# Designing a nanobody against a DUF2795 domain

The target is a DUF2795 domain-containing protein from Streptomycetaceae.

Target sequence: MDSAVHALRGRGLNPTDLHIALAGITYPARPSELADYARQRNADEQLVALLAALPDMPIVGPNQVCMAVFGRHAQIQGNP

Starting nanobody, numbered sequentially along the chain: QVQLQESGGGLVQAGGSLRLSCAASGSISNALYLTWYRQAPGKQREWVATMFLSGFIMYASSVEGRFTLSRDNAKNTVYLQMNSLKPEDTAVYYCNLHDLGGSYWGQGTQVTVSS

The predicted pose of the binder on its target:
């Protein structure tokens, strides 16, 4: 199974990393704002690039970001 | 590394349909995002629809219910079926592919919807 999600997991990147990188951000936010915020929190540059490349739309919450990036593997227990 | 070419644009009357195609020079099966944008004269580029690697699809509210995004991995092609077209849909439509290697854009195809 070759997928970009699998490659991220191979680097130790998972939905929890995304949640941590974006903790405290104010929504709605655009991809560039998500990426800038994550970079300021020293997130892995692959994660930052992936956030920056999200479709240029207002993102309304962390579940939307997790679903977009990780699909059905985006479920983080207790995620709002 | 990946070259994208849009096609299928043209002139159509309001209420009509068009199917846009985005042909890639390489495999699209591992693309993280397959996206259509559009830009009308004098306006900012607007997101239209995205298919994610998972198969999840999102649409802008202005096109949801009228446009359908799909793909054919064997042909390395992404499709945008546009139904019930309105003059407001008039724009140059751009295809975008993002994978771990980078982000790639086509040159655009013109869609004109006359009243």
């Amino acid at each position: 199974m070759d997928s970009a999600v699998h490659a991220l997991r191979g680097r130790g990147l998972n939905p929890t990393d995304l949640h941590i990188a974006l903790a405290g951000i104010t929504y709605p936010a655009r991809p560039s704002e998500l990426a800038d915020y994550a970079r300021q929190r020293n997130a892995d540059e692959q994660l930052v690039a992936l956030l920056a490349a999200l479709p240029d739309m207002p993102i309304v919450g962390p579940n939307q970001v997790c679903m977009a990036v990780f699909g059905r593997h985006a479920q983080i227990q207790g995620n709002p | 590394q990946v070259q994208l070419q849009e096609s299928g644009g043209g002139l159509v009357q309001a209420g009509g349909s068009l199917r846009l195609s985005c042909a890639a020079s390489g495999s699209i099966s591992n693309a993280l995002y397959l996206t259509w944008y559009r830009q009308a004269p004098g306006k900012q580029r607007e997101w239209v629809a995205t298919m994610f690697l998972s198969g999840f699809i999102m649409y802008a509210s202005s096109v949801e219910g009228r446009f359908t995004l799909s793909r054919d991995n064997a042909k390395n092609t992404v499709y945008l079926q546009m139904n019930s077209l309105k003059p407001e849909d008039t724009a140059v439509y751009y295809c975008n592919l993002h994978d771990l290697g980078g982000s790639y854009w086509g040159q655009g195809t013109q869609v004109t919807v006359s009243s």

All structures and effects on binding described here are computed, and none has been tested by experiment.

## Step 1: What happens with Leu32 to Ser, Phe52 to Glu and Ser54 to Gly?

Result: The calculation strongly disfavors the trio, so the starting design remains the incumbent, the best so far. Originally, Leu32 in CDR1 rests against target Leu50, and Phe52 in CDR2 against target Pro55 and Ala68. The variant has no reliable pose, perhaps because polar side chains replace both hydrophobic contacts.

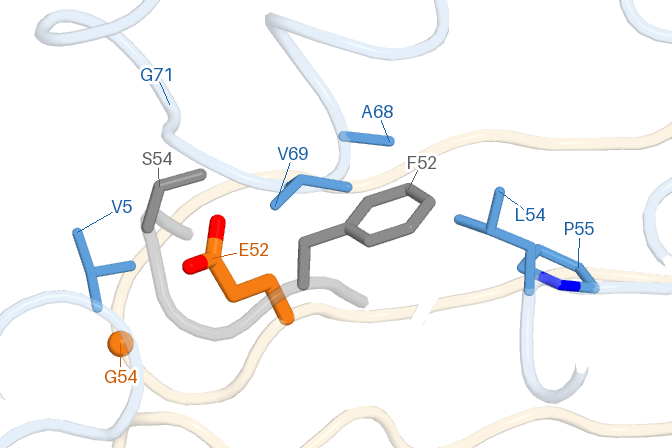
Phe52 to Glu and Ser54 to Gly, overlaid on the earlier pose near target Pro55, Ala68 and Gly71, with old side chains gray, new ones orange and target residues blue. Only one of the repeated predictions is pictured each time, with dashes for its possible hydrogen bonds; only those that persist from model to model count as bonds in the text.

## Step 2: How do Thr50 to Val, Ser54 to Ala and Leu100 to Val fare?

Result: Computed binding goes down, and the set is dropped. Thr50 in CDR2 sits against target Pro55, while Ser54 and CDR3's Leu100 only graze the target. The variant cannot be placed with confidence, leaving the cause unclear.

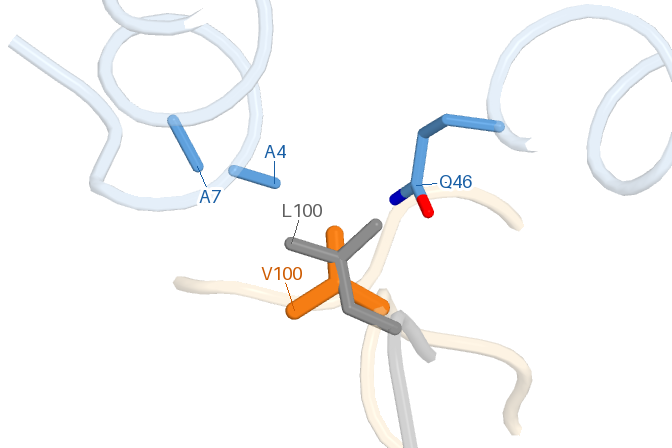
Leu100 to Val beside target Ala4, Ala7 and Gln46.

## Step 3: What comes of Ser29 to Ala, Phe52 to Asn and Leu53 to Ala?

Result: The predicted effect is large and positive, making this the incumbent. Asn52 gives up phenylalanine's contact with target Pro55 but hydrogen-bonds to the backbone of target Met67 and Ala68. The pose shifts, and binder Ser54 bonds to the backbone of target Phe70.

Shortening residue 53 loosens its contact with target Ala4, and residue 29 makes no steady contact either way. The new hydrogen bonds plausibly help, though this step cannot apportion credit.

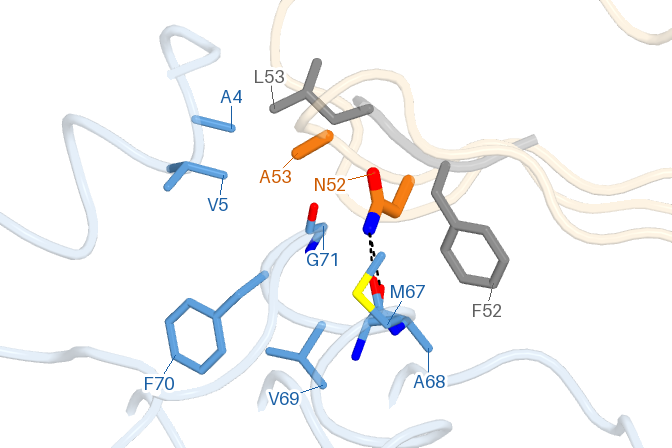
Phe52 to Asn and Leu53 to Ala near target Ala4, Met67, Ala68 and Phe70.

## Step 4: What does Thr50 to Phe do?

Result: The variant is expected to be a stronger binder and becomes the incumbent. Threonine reaches only target Pro55, whereas the ring also covers target Leu54 and Ala68. Filling this hydrophobic patch apparently outweighs losing the hydrogen bond from framework Tyr37 to the backbone of target Asp56.

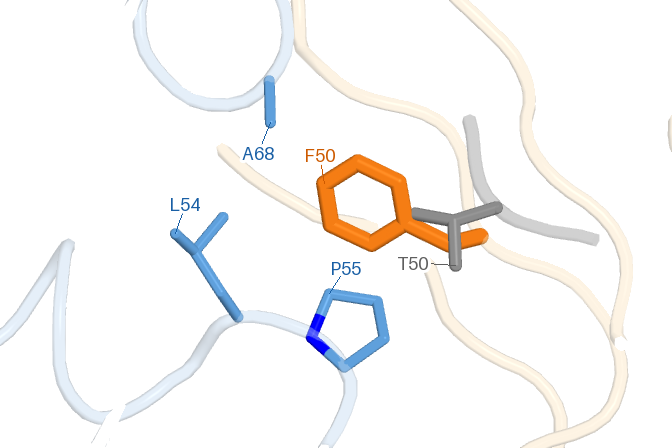
Thr50 to Phe with target Leu54, Pro55 and Ala68.

## Step 5: How about Asn30 to Leu, Leu32 to Val and Ser54 to Asn?

Result: Computed binding goes up, and all three carry forward. In CDR1, Leu30 settles against target Asp2 and Ser3, while Val32 keeps target Leu8 and Leu50 but releases Ala4. Asn54 retains the bond to target Phe70 and adds contact with Gly71.

Binder Ala29 also forms a backbone hydrogen bond with target Ala4, and Leu100 reaches target Ala7 and Leu8. The group seems to improve the fit around the target's N-terminus.

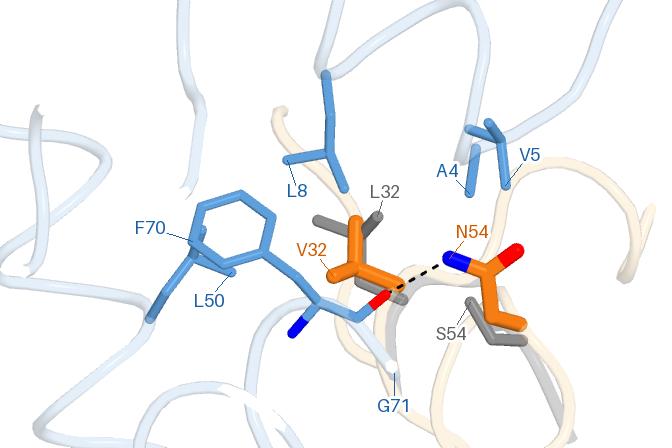
Leu32 to Val and Ser54 to Asn near target Leu8, Leu50, Phe70 and Gly71.

## Step 6: What is the effect of Tyr33 to Met?

Result: The predicted effect is negative, so tyrosine stays in CDR1. Methionine preserves the packing against target Leu50, Ala53 and Leu54, and even adds Val69. However, it cannot replace tyrosine's hydrogen bond to the backbone of target Leu50, a likely reason for the decline.

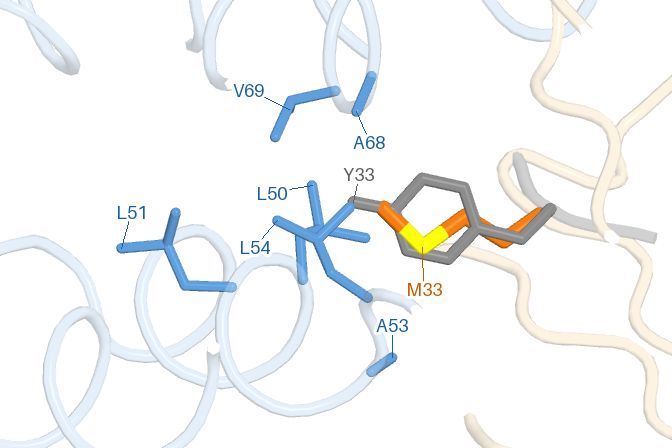
Tyr33 to Met among target Leu50, Ala53, Leu54 and Val69.

## Step 7: What follows from Leu30 to Asn, Val32 to Leu and Asn52 to Phe?

Result: A much weaker binder is expected, and the incumbent holds. These starting residues no longer give a credible pose when restored here. Phe52 cannot make asparagine's side-chain hydrogen bonds and might crowd binder Phe50, since both rings favor target Pro55 and Ala68.

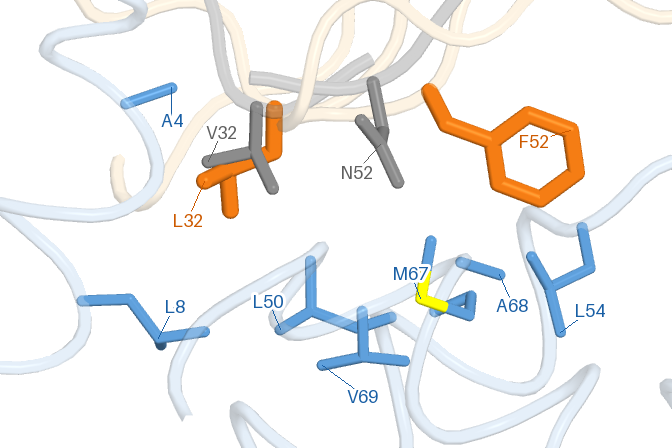
Asn52 to Phe and Val32 to Leu near target Leu8, Leu50, Met67 and Ala68.

## Step 8: How does Val32 to Trp compare?

Result: The calculation disfavors it, and valine remains. Tryptophan keeps target Leu8 and Leu50 and adds Ala4, but binder Leu30 loses target Asp2 and Leu100 loses target Ala7. The bulky ring may gain contact at its neighbors' expense.

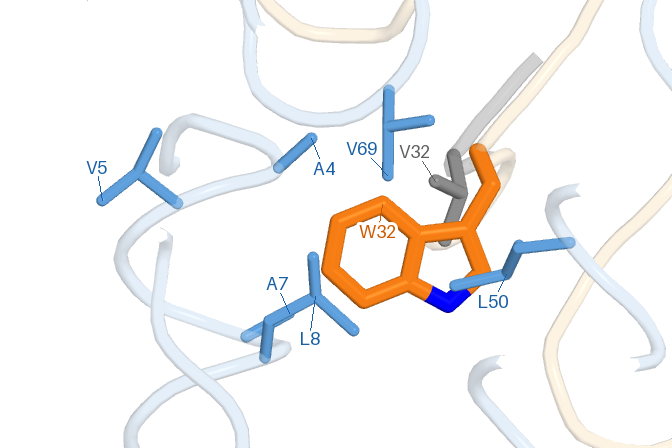
Val32 to Trp beside target Ala4, Leu8 and Leu50.

## Step 9: What about Ala29 to Met, Leu30 to Ala and Phe50 to Trp?

Result: Computed binding falls sharply, and none is kept. Met29 picks up target Ser3, but Ala30 only brushes the residues leucine covered. Trp50 misses target Leu54, while binder Val32 and Leu100 both lose target Leu8. Thinner hydrophobic packing probably contributes.

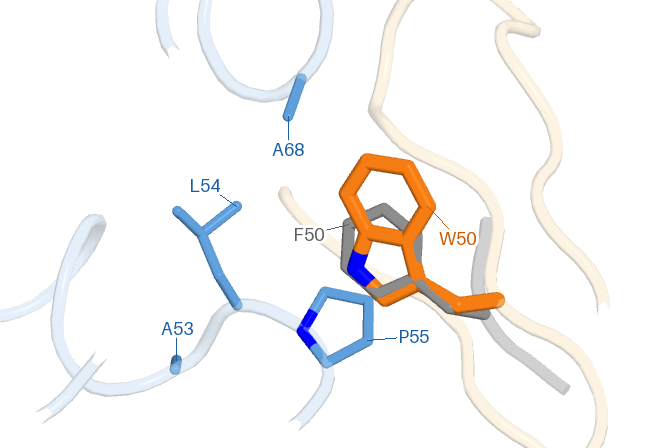
Phe50 to Trp near target Leu54, Pro55 and Ala68.

## Step 10: What does Phe56 to Tyr change?

Result: The predicted effect is negative, leaving the incumbent in place. Either CDR2 ring lies against target Met67 and Ala68, and the added hydroxyl finds no hydrogen-bond partner. Binder Leu30 loses target Asp2 and Val32 loses target Leu8, but the local contacts offer no clear explanation.

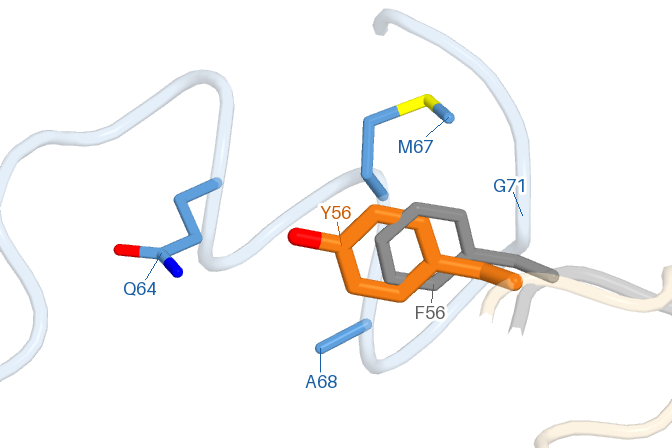
Phe56 to Tyr beside target Met67 and Ala68.

## Step 11: How do Tyr33 to Phe, Asn52 to Ser and Phe56 to Lys fare?

Result: This variant is expected to bind more weakly and is set aside. Phe33 packs much as tyrosine does but lacks the hydroxyl that bonds to target Leu50. Ser52 loses the bonds to target Met67 and Ala68, and Lys56 touches only Met67. Binder Ala29 and Asn54 also lose their hydrogen bonds, suggesting a broadly loosened interface.

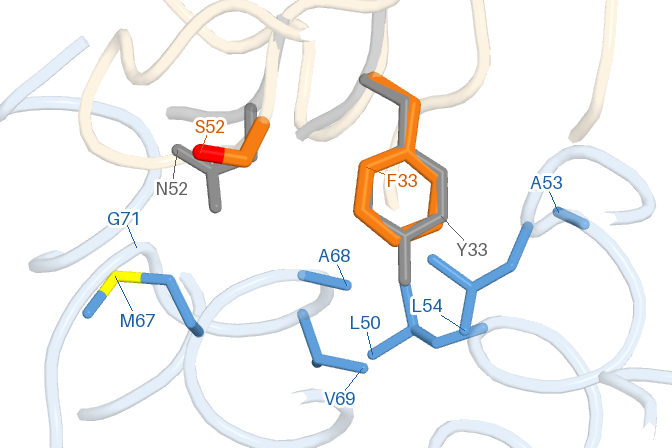
Tyr33 to Phe and Asn52 to Ser near target Leu50, Leu54, Met67 and Ala68.

## Step 12: What happens with Tyr33 to His, Phe50 to His and Leu100 to Val?

Result: The set is heavily disfavored by the calculation and discarded. His33 loses the bond to target Leu50, His50 retains only target Pro55, and Val100 trades target Ala7 and Gln46 for His6. The pose shifts and new hydrogen bonds form, but neither histidine reaches target Leu54. Smaller, more polar rings seem poorly suited to this patch.

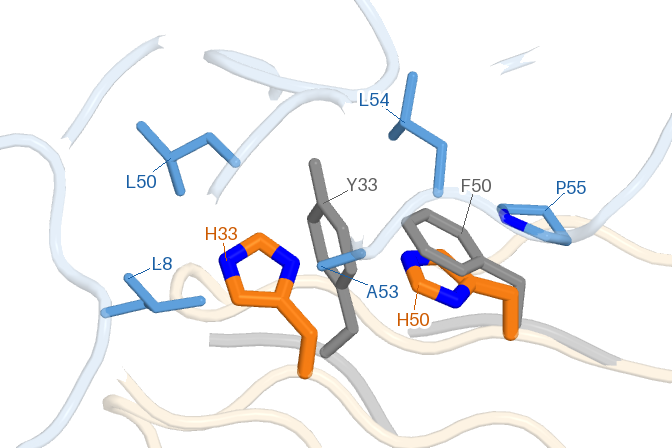
Tyr33 to His and Phe50 to His near target Leu50, Leu54 and Pro55, with the old binder overlaid on the new pose.

## Step 13: What comes of Tyr33 to Val, Ala53 to Phe and Phe56 to Ile?

Result: Computed binding drops steeply, so the incumbent stands. No dependable pose emerges. The substitutions remove the rings facing target Leu50 and Met67 and add bulk where binder Ala53 meets target Ala4. Any of these could be responsible.

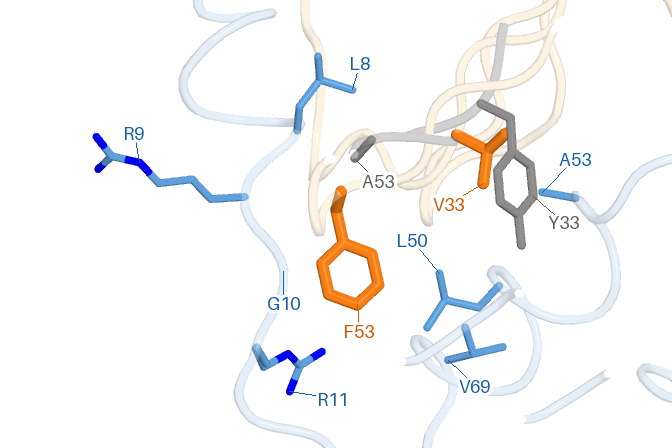
Tyr33 to Val and Ala53 to Phe with target Leu8, Leu50 and Val69.

## Step 14: What does Asn52 to Ser do alone?

Result: The predicted effect is strongly negative, and asparagine stays. Serine still touches target Ala68 but bonds to neither its backbone nor that of Met67, presumably because it is too short. Binder Asn54 also switches its bond from target Phe70 to Gly71. This isolated substitution supports Asn52 as an anchor.

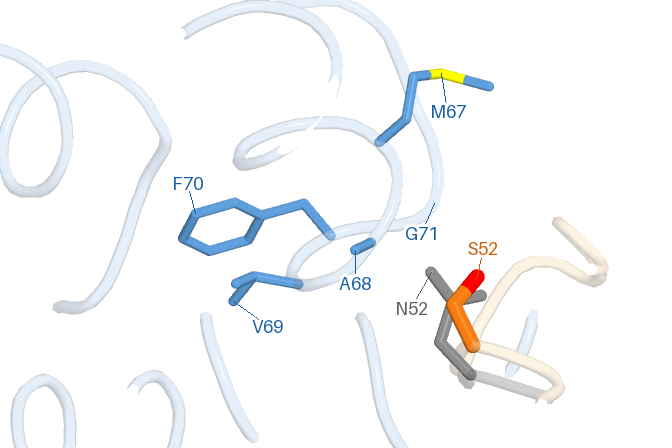
Asn52 to Ser beside target Met67, Ala68, Phe70 and Gly71.

## Step 15: How about Leu30 to Gln, Asn52 to Tyr and Met58 to Val?

Result: The variant is expected to be a far weaker binder and is not kept. Tyr52 exchanges the hydrogen bonds for packing against target Leu54, Pro55 and Ala68. The pose shifts and binder Phe50 loses target Ala68, hinting at competition between the rings. Gln30 scarcely meets the target, and Val58 in CDR2 gives up methionine's hold on target Pro55 and Met57.

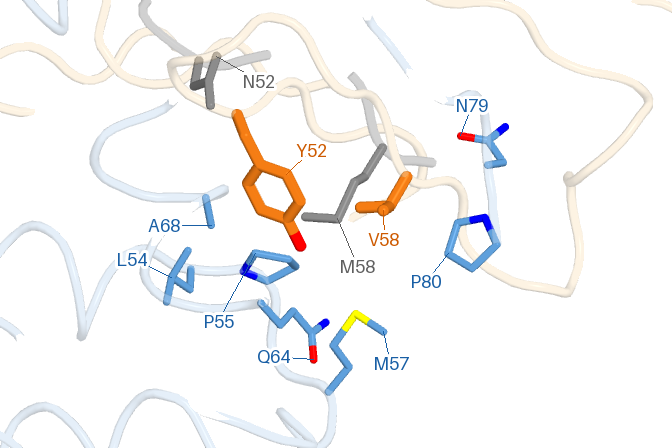
Asn52 to Tyr and Met58 to Val near target Leu54, Pro55, Met57 and Ala68.

## Step 16: What follows from Ala29 to Leu, Val32 to Ser and Phe50 to Asp?

Result: The calculation strongly disfavors the combination, and the incumbent is unchanged. The model finds no trustworthy pose. Serine replaces the hydrophobic contact with target Leu8 and Leu50, and aspartate would put a charge against target Leu54, Pro55 and Ala68. Both are plausibly costly.

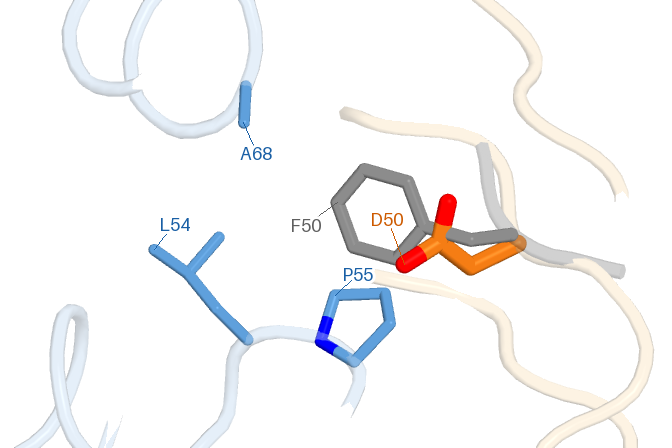
Phe50 to Asp, overlaid on the earlier pose near target Leu54, Pro55 and Ala68.

## Step 17: What is the effect of Ala31 to Phe, His98 to Arg and Leu100 to Tyr?

Result: Computed binding goes down, and these are dropped. Phe31 in CDR1 finds no steady partner, while Arg98 in CDR3 touches target Ala53 just as histidine does. Tyr100 gains target Leu50 but loses Ala7, Leu8 and the backbone bond to Gln46. The pose shifts, detaching binder Ala29 and Leu30 from the target's N-terminus, which may explain the decline.

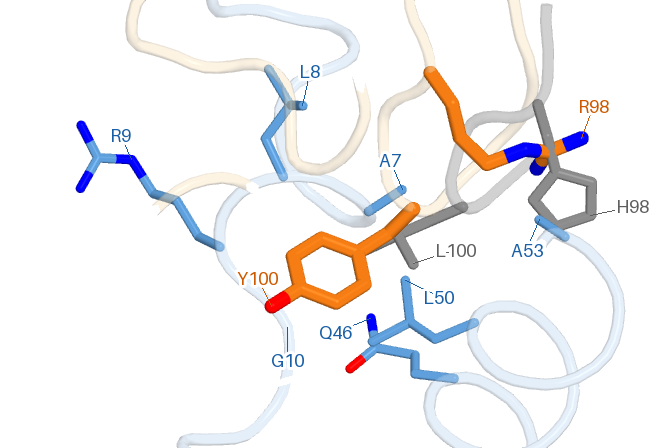
Leu100 to Tyr and His98 to Arg near target Leu8, Gln46, Leu50 and Ala53.

## What this target wants from a binder

The best design is the incumbent from step 5, which combines the substitutions of steps 3, 4 and 5. It has a confidently modeled interface and is predicted to bind far more strongly than the starting nanobody.

Final sequence: QVQLQESGGGLVQAGGSLRLSCAASGSIALAVYLTWYRQAPGKQREWVAFMNANGFIMYASSVEGRFTLSRDNAKNTVYLQMNSLKPEDTAVYYCNLHDLGGSYWGQGTQVTVSS

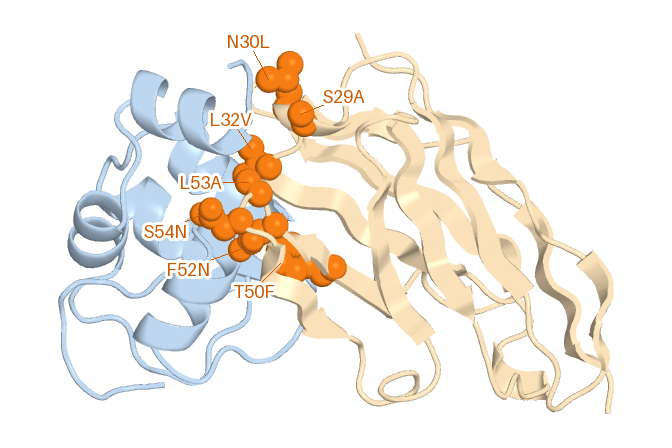
The final complex, with the target pale blue, the binder pale orange and side chains that differ from the start as orange spheres.

The predictions favor hydrophobic packing combined with hydrogen bonds to the target's backbone. Single substitutions give the clearest evidence. Binder position 50 prefers phenylalanine over target Leu54, Pro55 and Ala68. Position 52 needs asparagine's reach to the backbone of target Met67 and Ala68, and position 33 suits tyrosine, which both packs against and bonds to target Leu50. Compact valine beats tryptophan at 32, and phenylalanine beats tyrosine at 56.

Support for the rest is less direct. In the favored design, binder Ala29, Leu30, Ala53 and Leu100 gather around the target's N-terminal region, Asn54 bonds to target Phe70, and Trp47 and Met58 cover target Pro55 and Met57.

The calculations argue against losing the hydrogen bonds at 33 and 52, placing another ring at 52 beside Phe50, or adding great bulk at 32. Polar or charged residues at 32 and 50 also look best avoided, although they appear only alongside other substitutions.